Reading an antibody interface with a Pandoraea DUF4936 protein

A glutamine stands out in this site on the DUF4936 domain-containing protein from Pandoraea, our target. It sits near the end of a short helical stretch, and its amide can both donate and accept hydrogen bonds. Nearby lie helices bearing leucines and alanines, and a glycine-rich loop. Our binder is an antibody Fv with chains VH and VL. All structures and binding effects here come from computation, not experiment.

Target: MAAMHCYVYYRVAGAQASAARALVDALFQRMAAGSSATPRLQIRCDPVTGEHDGATSDATWMELYPDVSPGFVEQLEQQAAQLGLTQLLEGGRHVECFCDAPPCA

Starting design: VH: QVQLVQSGGGVVQPGRSLKLSCLASGYSILDYVSNWVKQRPGRGLEWIGRIYNAVGLPHYNQDFKDRFTISRDKSKNTLYLQMNSLRPEDTAVYYCARQYDNDLEDWGQGTLVTVSS VL: DIQMTQSPSTLSASVGDRVTITCKASENIYNQLSWYQQKPGKAPKLLIYGASSLQTGVPSRFSGSGSGTDFTLTISSLQPDDFATYYCGQTKRPHLTFGQGTKVEVK

Predicted complex (target, then binder):
Amino acid sequence: MAAMHCYVYYRVAGAQASAARALVDALFQRMAAGSSATPRLQIRCDPVTGEHDGATSDATWMELYPDVSPGFVEQLEQQAAQLGLTQLLEGGRHVECFCDAPPCA
Amino acid sequence: QVQLVQSGGGVVQPGRSLKLSCLASGYSILDYVSNWVKQRPGRGLEWIGRIYNAVGLPHYNQDFKDRFTISRDKSKNTLYLQMNSLRPEDTAVYYCARQYDNDLEDWGQGTLVTVSS
Amino acid sequence: DIQMTQSPSTLSASVGDRVTITCKASENIYNQLSWYQQKPGKAPKLLIYGASSLQTGVPSRFSGSGSGTDFTLTISSLQPDDFATYYCGQTKRPHLTFGQGTKVEVK
Repeated sequence: MAAMHCYVYYRVAGAQASAARALVDALFQRMAAGSSATPRLQIRCDPVTGEHDGATSDATWMELYPDVSPGFVEQLEQQAAQLGLTQLLEGGRHVECFCDAPPCA
Repeated sequence: QVQLVQSGGGVVQPGRSLKLSCLASGYSILDYVSNWVKQRPGRGLEWIGRIYNAVGLPHYNQDFKDRFTISRDKSKNTLYLQMNSLRPEDTAVYYCARQYDNDLEDWGQGTLVTVSS
Repeated sequence: DIQMTQSPSTLSASVGDRVTITCKASENIYNQLSWYQQKPGKAPKLLIYGASSLQTGVPSRFSGSGSGTDFTLTISSLQPDDFATYYCGQTKRPHLTFGQGTKVEVK
């Protein structure tokens, strides 16, 4: 089976950033136990300057989960809900998963 | 089975302090968020604050932040509400509740605090 | 803070009646609204979350509807067990706020 990679993105208000970061760190700890790859947290940045939004503005965050198995997302979102992360976010958590394209026939 | 058993209430004079307890069973408090909610006699519900137990981080309603402290003791699976400089308007039933996602799914039985001279 | 306004404050009803309670938010909360039931001397009980989703164990005669700022709790055929006070609460912001309550009483 081709490796599956999952991306979770959402908006975080500046006032909630410190709390949200602590909860994302806790979420990564919970999800790392069965994983061969390290999850990462990224923040949208300006492609020209490399700067990302500061603590006083809303920002777009992305959680990256490389090389996960089917069923991972259900467990991930259950843990995020238990930790209280979803309530700190603007809007919802958006999940997209991608696999390598199959070779040509 | 999830159960929250509250204790520590009573009658106190204005200006005194009181520490309420909420003992959780059937789950580890570190796995969920906990909230405290106030209900004055014959009145509605007022959110006091919460603690993100996994990271020990409290958040407060600003009306309570200067006098109330939320904490937990993970070894005792117990939540606390420390109330200082108590006033007559603090007379109420106080609930602890377990949060799942955005909602208060499981509630303790409530603890009555009466502040009177 | 988001203010939640319920109406009516008190509602007299008979067993079998269709009961409707409304809740209005001071700003758009999308579907991030919950309904709670509280009986005298008891803690509140979560009935509905996400404006319209029934909590496990809640009878199907309870339903919620609405989005944005205007929300409704409906009891399709009131039962003796349903005489209680009902609260709406918003969960859009971390600072939770509740409506003032609607008491549903006999008559």

Numbering runs sequentially along each chain and follows no antibody scheme. The glutamine is target Q87, initially hydrogen bonded by VH R50, Q99 and N102. Each mutant is made from, and compared with, the best design so far, which we call the template.

We begin with V to Y at position 33 of VH, in CDR-H1, where the valine only grazes target Q82, L83 and G84. The short version: likely much worse binding. The mutant cannot be placed on the target with confidence, so we have no new contacts to read. Perhaps the ring is too large for this space. The template stays.

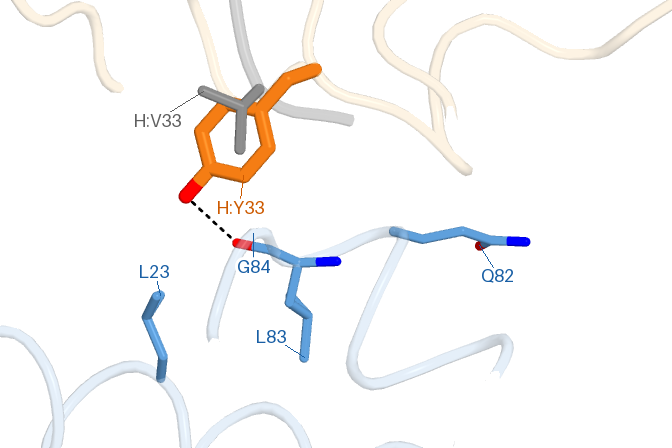
V to Y at VH position 33, with the old side chain gray, the new one orange, and target L23, Q82, L83 and G84 blue. Only one of the repeated predictions is pictured each time, with dashes for its possible hydrogen bonds; some don't hold up in repeat predictions, and the text doesn't count them.

Next comes N to R at position 102 of VH, in CDR-H3. The asparagine rests against target Q87 and hydrogen bonds to its backbone. We flag this mutant as probably tighter than the template. Arginine still lies against Q87 but bonds to the backbone of target T86, and its longer reach may suit exposed carbonyls. Meanwhile, target Q82 trades a hydrogen bond with VH Y32 for one with the VH D31 backbone. This mutant becomes the template.

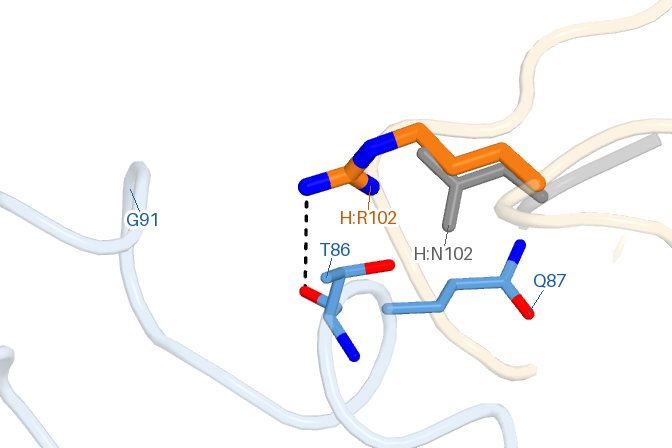
N to R at VH position 102, with target T86, Q87 and G91.

In the same loop, consider Y to V at position 100 of VH. The tyrosine lies against target A81 and Q82. It would seem that this replacement leaves predicted affinity far lower. Valine finds no lasting contact, VH D101 loses its packing and backbone bond with A81, and VH Y52 leaves target L88, although VL P94 gains target E90. A short, branched side chain probably cannot support the loop against the helix. We keep tyrosine.

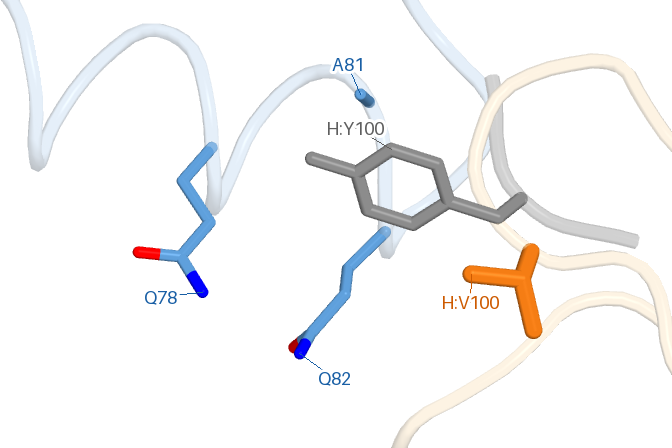
Y to V at VH position 100, with target Q78, A81 and Q82.

Y to F at position 32 of VH removes the hydroxyl from a CDR-H1 ring that leans on target Q82. With this replacement, the binder is predicted to grip about the same. Phenylalanine leans on Q82 too, suggesting that the hydroxyl adds little in this template, which stays unchanged.

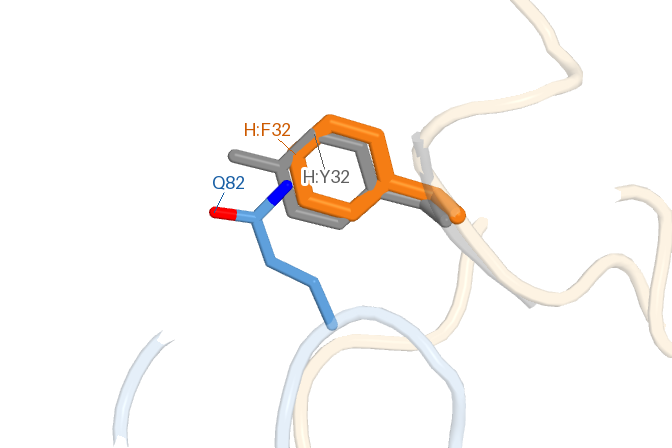
Y to F at VH position 32, with target Q82.

Now take Y to S at position 52 of VH, in CDR-H2. This tyrosine covers target L23, G84 and L88. In short, binding is likely much worse. Serine merely brushes target L23 and L83, VH V55 comes away from L23, and the VH D31 backbone loses its bond to target Q82. The small polar group presumably leaves a hydrophobic patch unfilled, and we set it aside.

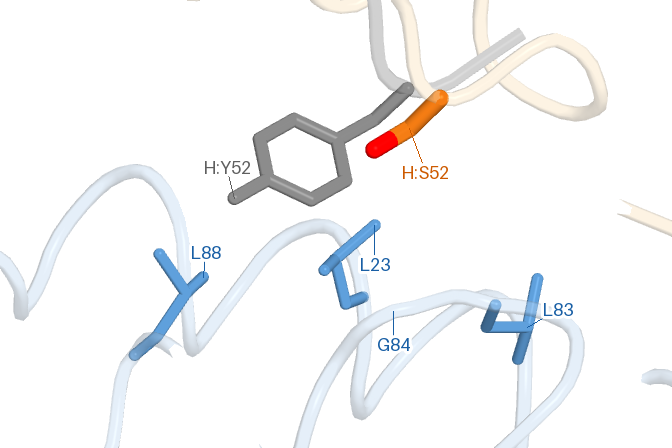
Y to S at VH position 52, with target L23, L83, G84 and L88.

Y to E at position 52 of VH exchanges that same ring, over target L23, G84 and L88, for an acid. Flag this one as probably far looser than the template. Glutamate retains only L23. In CDR-H3, VH Y100 lifts off target A81, while D101 and R102 lose their bonds to the target backbone, though the VL R93 backbone gains one to target Q87. Burying a charge among leucines is a plausible cost. The template stands.

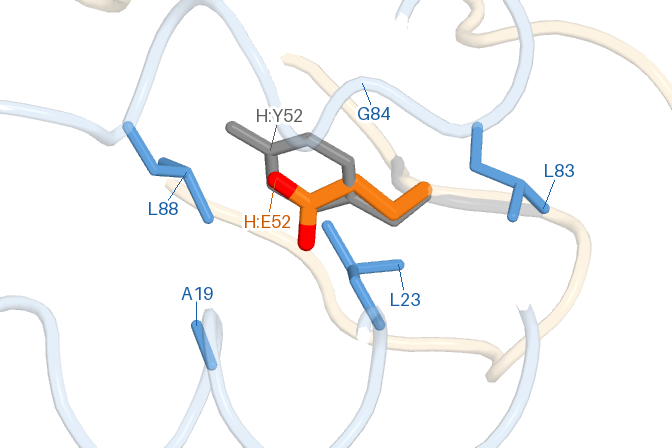
Y to E at VH position 52, with target A19, L23, L83, G84 and L88.

The next mutant combines three VH replacements: D to S at position 31, Y to F at position 100 and D to L at position 101. D31 forms a salt bridge with target R30 and bonds through its backbone to Q82. Y100 rests on target A81 and Q82, while D101 touches A81, pairs with it backbone to backbone, and hydrogen bonds to T86. Together they seem to leave predicted affinity far lower. No reliable bound arrangement emerges. Losing the polar contact with T86 may matter, but we cannot single out any replacement, and none is kept.

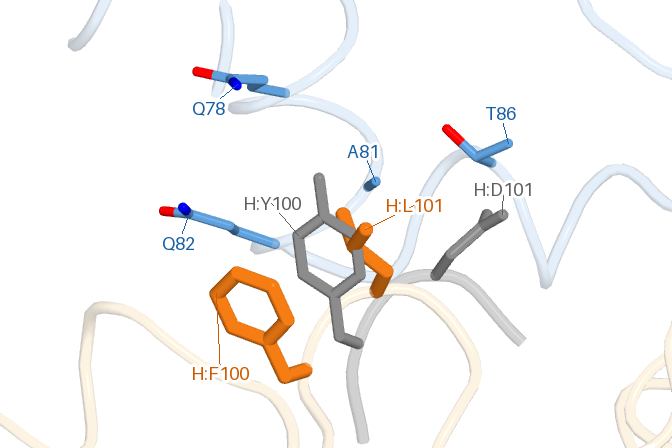
D to L at VH position 101 and Y to F at VH position 100, with target Q78, A81, Q82 and T86.

Another combination joins L to I at position 30 of VH, Y to F at position 52 of VH, and Y to R at position 30 of VL. VH L30 bonds through its backbone to target R30, VH Y52 covers the leucine patch, and VL Y30, in CDR-L1, has no lasting target partner. With these replacements, the binder is expected to grip better. Both VH positions keep their contacts, and the new VL arginine skims target E90 and G91. Hydrogen bonds appear from VH Y32 to target Q82, from VH R102 to the target L89 backbone, and from the VL R93 backbone to target Q87, while VH R50 loses its bond to Q87. Phenylalanine may suit the nonpolar patch, and arginine the acidic E90, but the credit cannot be divided. All three enter the template.

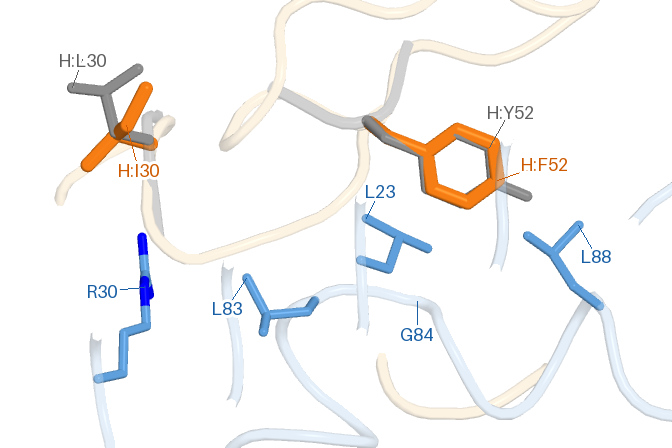
Y to F at VH position 52 and L to I at VH position 30, with target L23, R30, L83, G84 and L88.

V to I at position 55 of VH enlarges a CDR-H2 side chain that sits against target A22 and L23. The short version: likely no change in binding. Isoleucine meets the same residues, so its extra carbon apparently finds little more to cover. Valine stays.

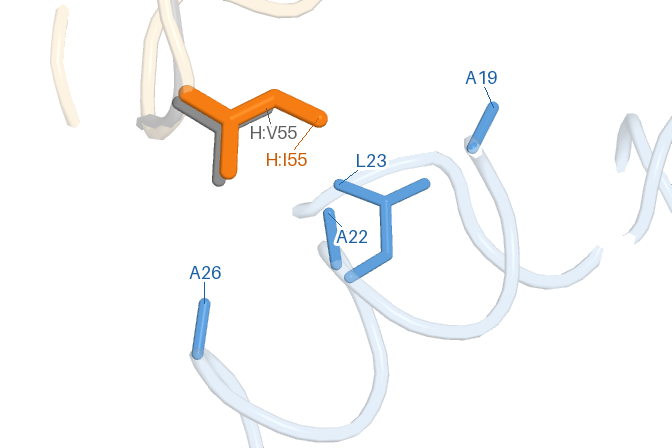
V to I at VH position 55, with target A19, A22, L23 and A26.

We return to CDR-H3 for R to L at position 102 of VH. The arginine now lies along target Q87 and bonds to the backbones of T86, L89 and G91. We flag the mutant as probably looser than the template. Leucine nestles against T86 and Q87, but its side chain cannot donate hydrogen bonds. Packing alone seems a poor substitute here, and arginine remains.

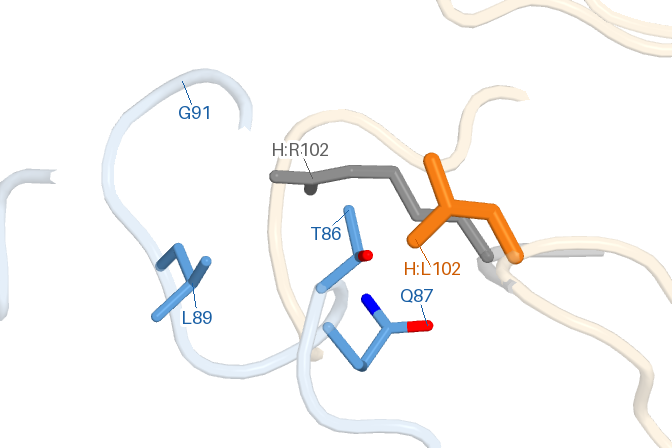
R to L at VH position 102, with target T86, Q87, L89 and G91.

D to N at position 31 of VH neutralizes the CDR-H1 residue that pairs with target R30 and bonds through its backbone to Q82. It would seem that predicted affinity stays where it was. Asparagine makes only glancing contact with target R30, Q82 and L83, while VH D101 gains packing against target T86. The salt bridge may be worth little, as is common when water competes for the charges. The template keeps aspartate.

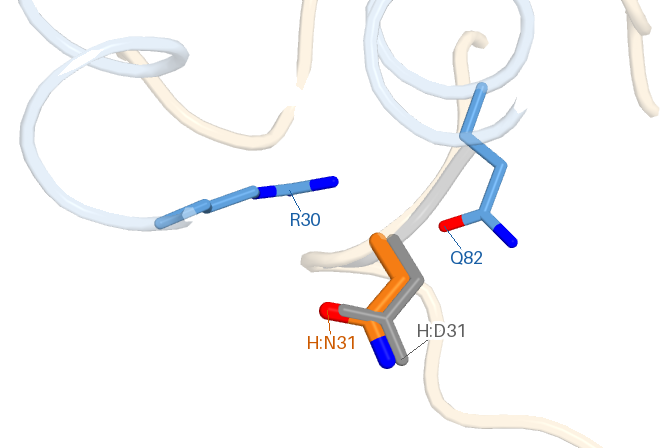
D to N at VH position 31, with target R30 and Q82.

In CDR-L3, consider L to Y at position 96 of VL, where leucine just reaches target Q87. With this replacement, the modelled grip is much worse. Tyrosine presses against Q87 and hydrogen bonds to it, but VH R102 loses its packing there and its bond to target G91, and the VL T91 backbone loses its bond to Q87. The ring probably crowds out existing partners, so always weigh a new contact against what disappears. Leucine stays.

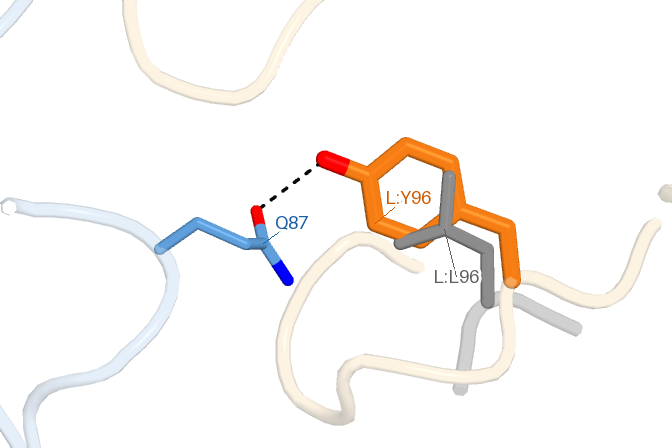
L to Y at VL position 96, with target Q87.

Y to S at position 32 of VH removes a ring that, in this template, both rests on target Q82 and hydrogen bonds to it. In brief, binding is likely worse. Serine hardly reaches Q82, and the bonds from VH D31 to Q82 and VH Q99 to target Q87 disappear. Since phenylalanine is tolerated in an earlier template, we infer that the ring matters more than the hydroxyl. We retain tyrosine.

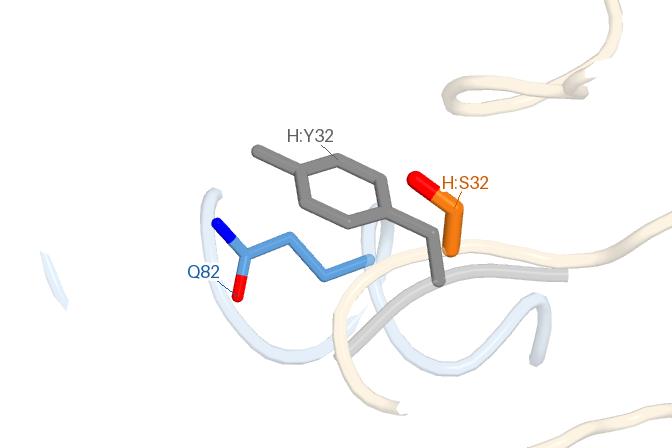
Y to S at VH position 32, with target Q82.

Next is I to F at position 30 of VH, in CDR-H1, whose backbone bonds to target R30. Mark this one as probably indistinguishable from the template. That bond persists, VH D31 loses its salt bridge, and VH D101 settles against target T86. A contact made through the backbone plausibly leaves some freedom in the side chain. Isoleucine stays.

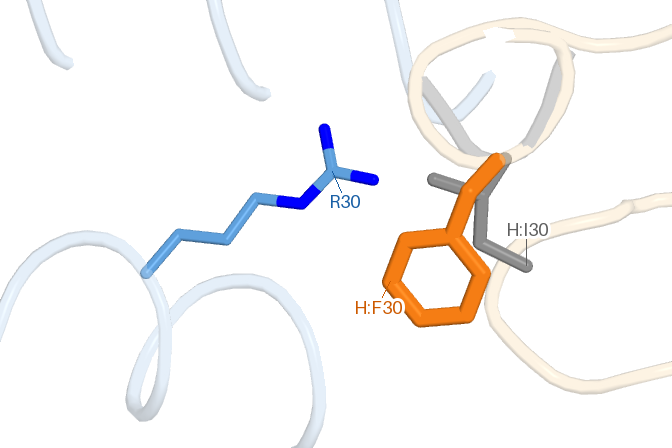
I to F at VH position 30, with target R30.

Q to Y at position 32 of VL alters a CDR-L1 residue that lightly brushes target G91. This replacement would seem to leave predicted affinity higher. Tyrosine lies against G91 and hydrogen bonds to the backbone of target G92, and VH R50 regains its bond to target Q87. Glycines leave their backbone accessible, which probably suits a flat ring tipped with a hydroxyl. This mutant becomes the template.

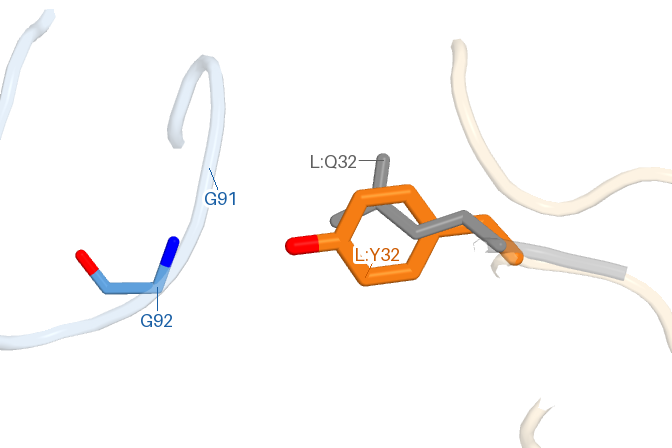
Q to Y at VL position 32, with target G91 and G92.

Now combine Q to N at position 99 of VH with R to K at position 93 and L to Y at position 96 of VL. All face target Q87: Q99 hydrogen bonds to it, R93 does so through its backbone, and L96 grazes it. With this set, the binder is predicted to grip far worse. Y96 and the VH D101 backbone now bond to Q87, but N99 scarcely reaches it and K93 holds no stable contact. VH D31 loses its bond to target Q82, and VH R50 and Y100 lose packing with target Q87 and A81, respectively. Y96 is unfavorable alone and may explain much of this, leaving the other two unresolved. The template is unchanged.

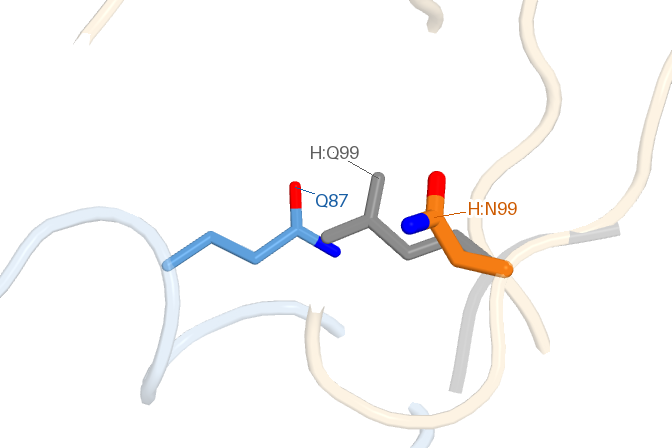
Q to N at VH position 99, with target Q87.

Consider also three VH replacements together: V to P at position 55, Y to H at position 100 and D to G at position 101. V55 meets target A22 and L23, Y100 meets A81 and Q82, and D101 bonds to A81 and T86. The short version: likely much worse binding. The complex is too uncertain for contacts to explain why. Proline restricts a backbone and glycine loosens it, so altered loop shapes are one possibility. None is carried forward.

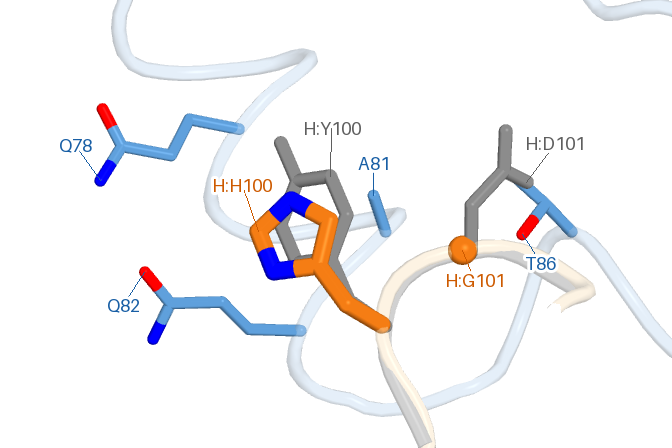
Y to H at VH position 100 and D to G at VH position 101, laid onto the template's pose, with target Q78, A81, Q82 and T86.

The best design overall carries VH I30, F52 and R102 with VL R30 and Y32. Its interface is modelled with confidence, and it is predicted to bind far better than the starting design.

Final design: VH: QVQLVQSGGGVVQPGRSLKLSCLASGYSIIDYVSNWVKQRPGRGLEWIGRIFNAVGLPHYNQDFKDRFTISRDKSKNTLYLQMNSLRPEDTAVYYCARQYDRDLEDWGQGTLVTVSS VL: DIQMTQSPSTLSASVGDRVTITCKASENIRNYLSWYQQKPGKAPKLLIYGASSLQTGVPSRFSGSGSGTDFTLTISSLQPDDFATYYCGQTKRPHLTFGQGTKVEVK

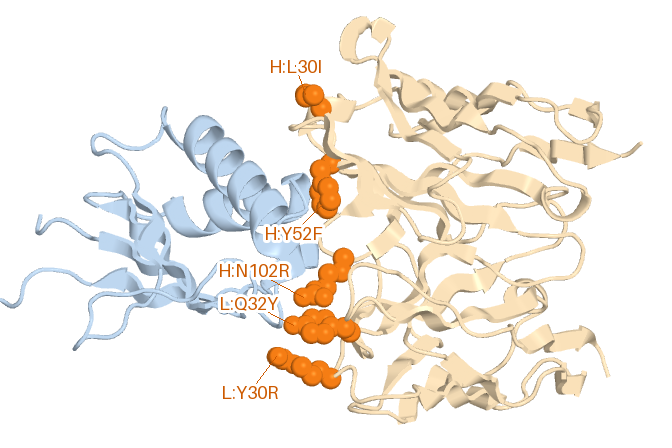
The whole final complex, with the target pale blue, the binder pale orange, and side chains that differ from the start as orange spheres.

What, then, does this target want? The predictions favor a polar enclosure for target Q87, built from VH R50 and Q99 and the backbones of VL T91 and R93. Along the adjoining target backbone, they favor a long hydrogen bond donor, arginine, at VH 102, and tyrosine at VL 32 against the glycines. They also favor aromatic rings on the helices: VH 52 over target L23, G84 and L88, VH 100 over A81 and Q82, and VH 32 against Q82. VH D101 ties its loop to target A81 and T86, though it is never replaced alone. Nonpolar VH V55, VH L57 and VL P94 complete the packing.

The predictions tolerate phenylalanine at VH 30, asparagine at VH 31 and isoleucine at VH 55. They argue against trading the VH rings for small side chains, placing an acid on the leucine patch, removing the donors at VH 102, and putting a bulky tyrosine at VH 33 or VL 96.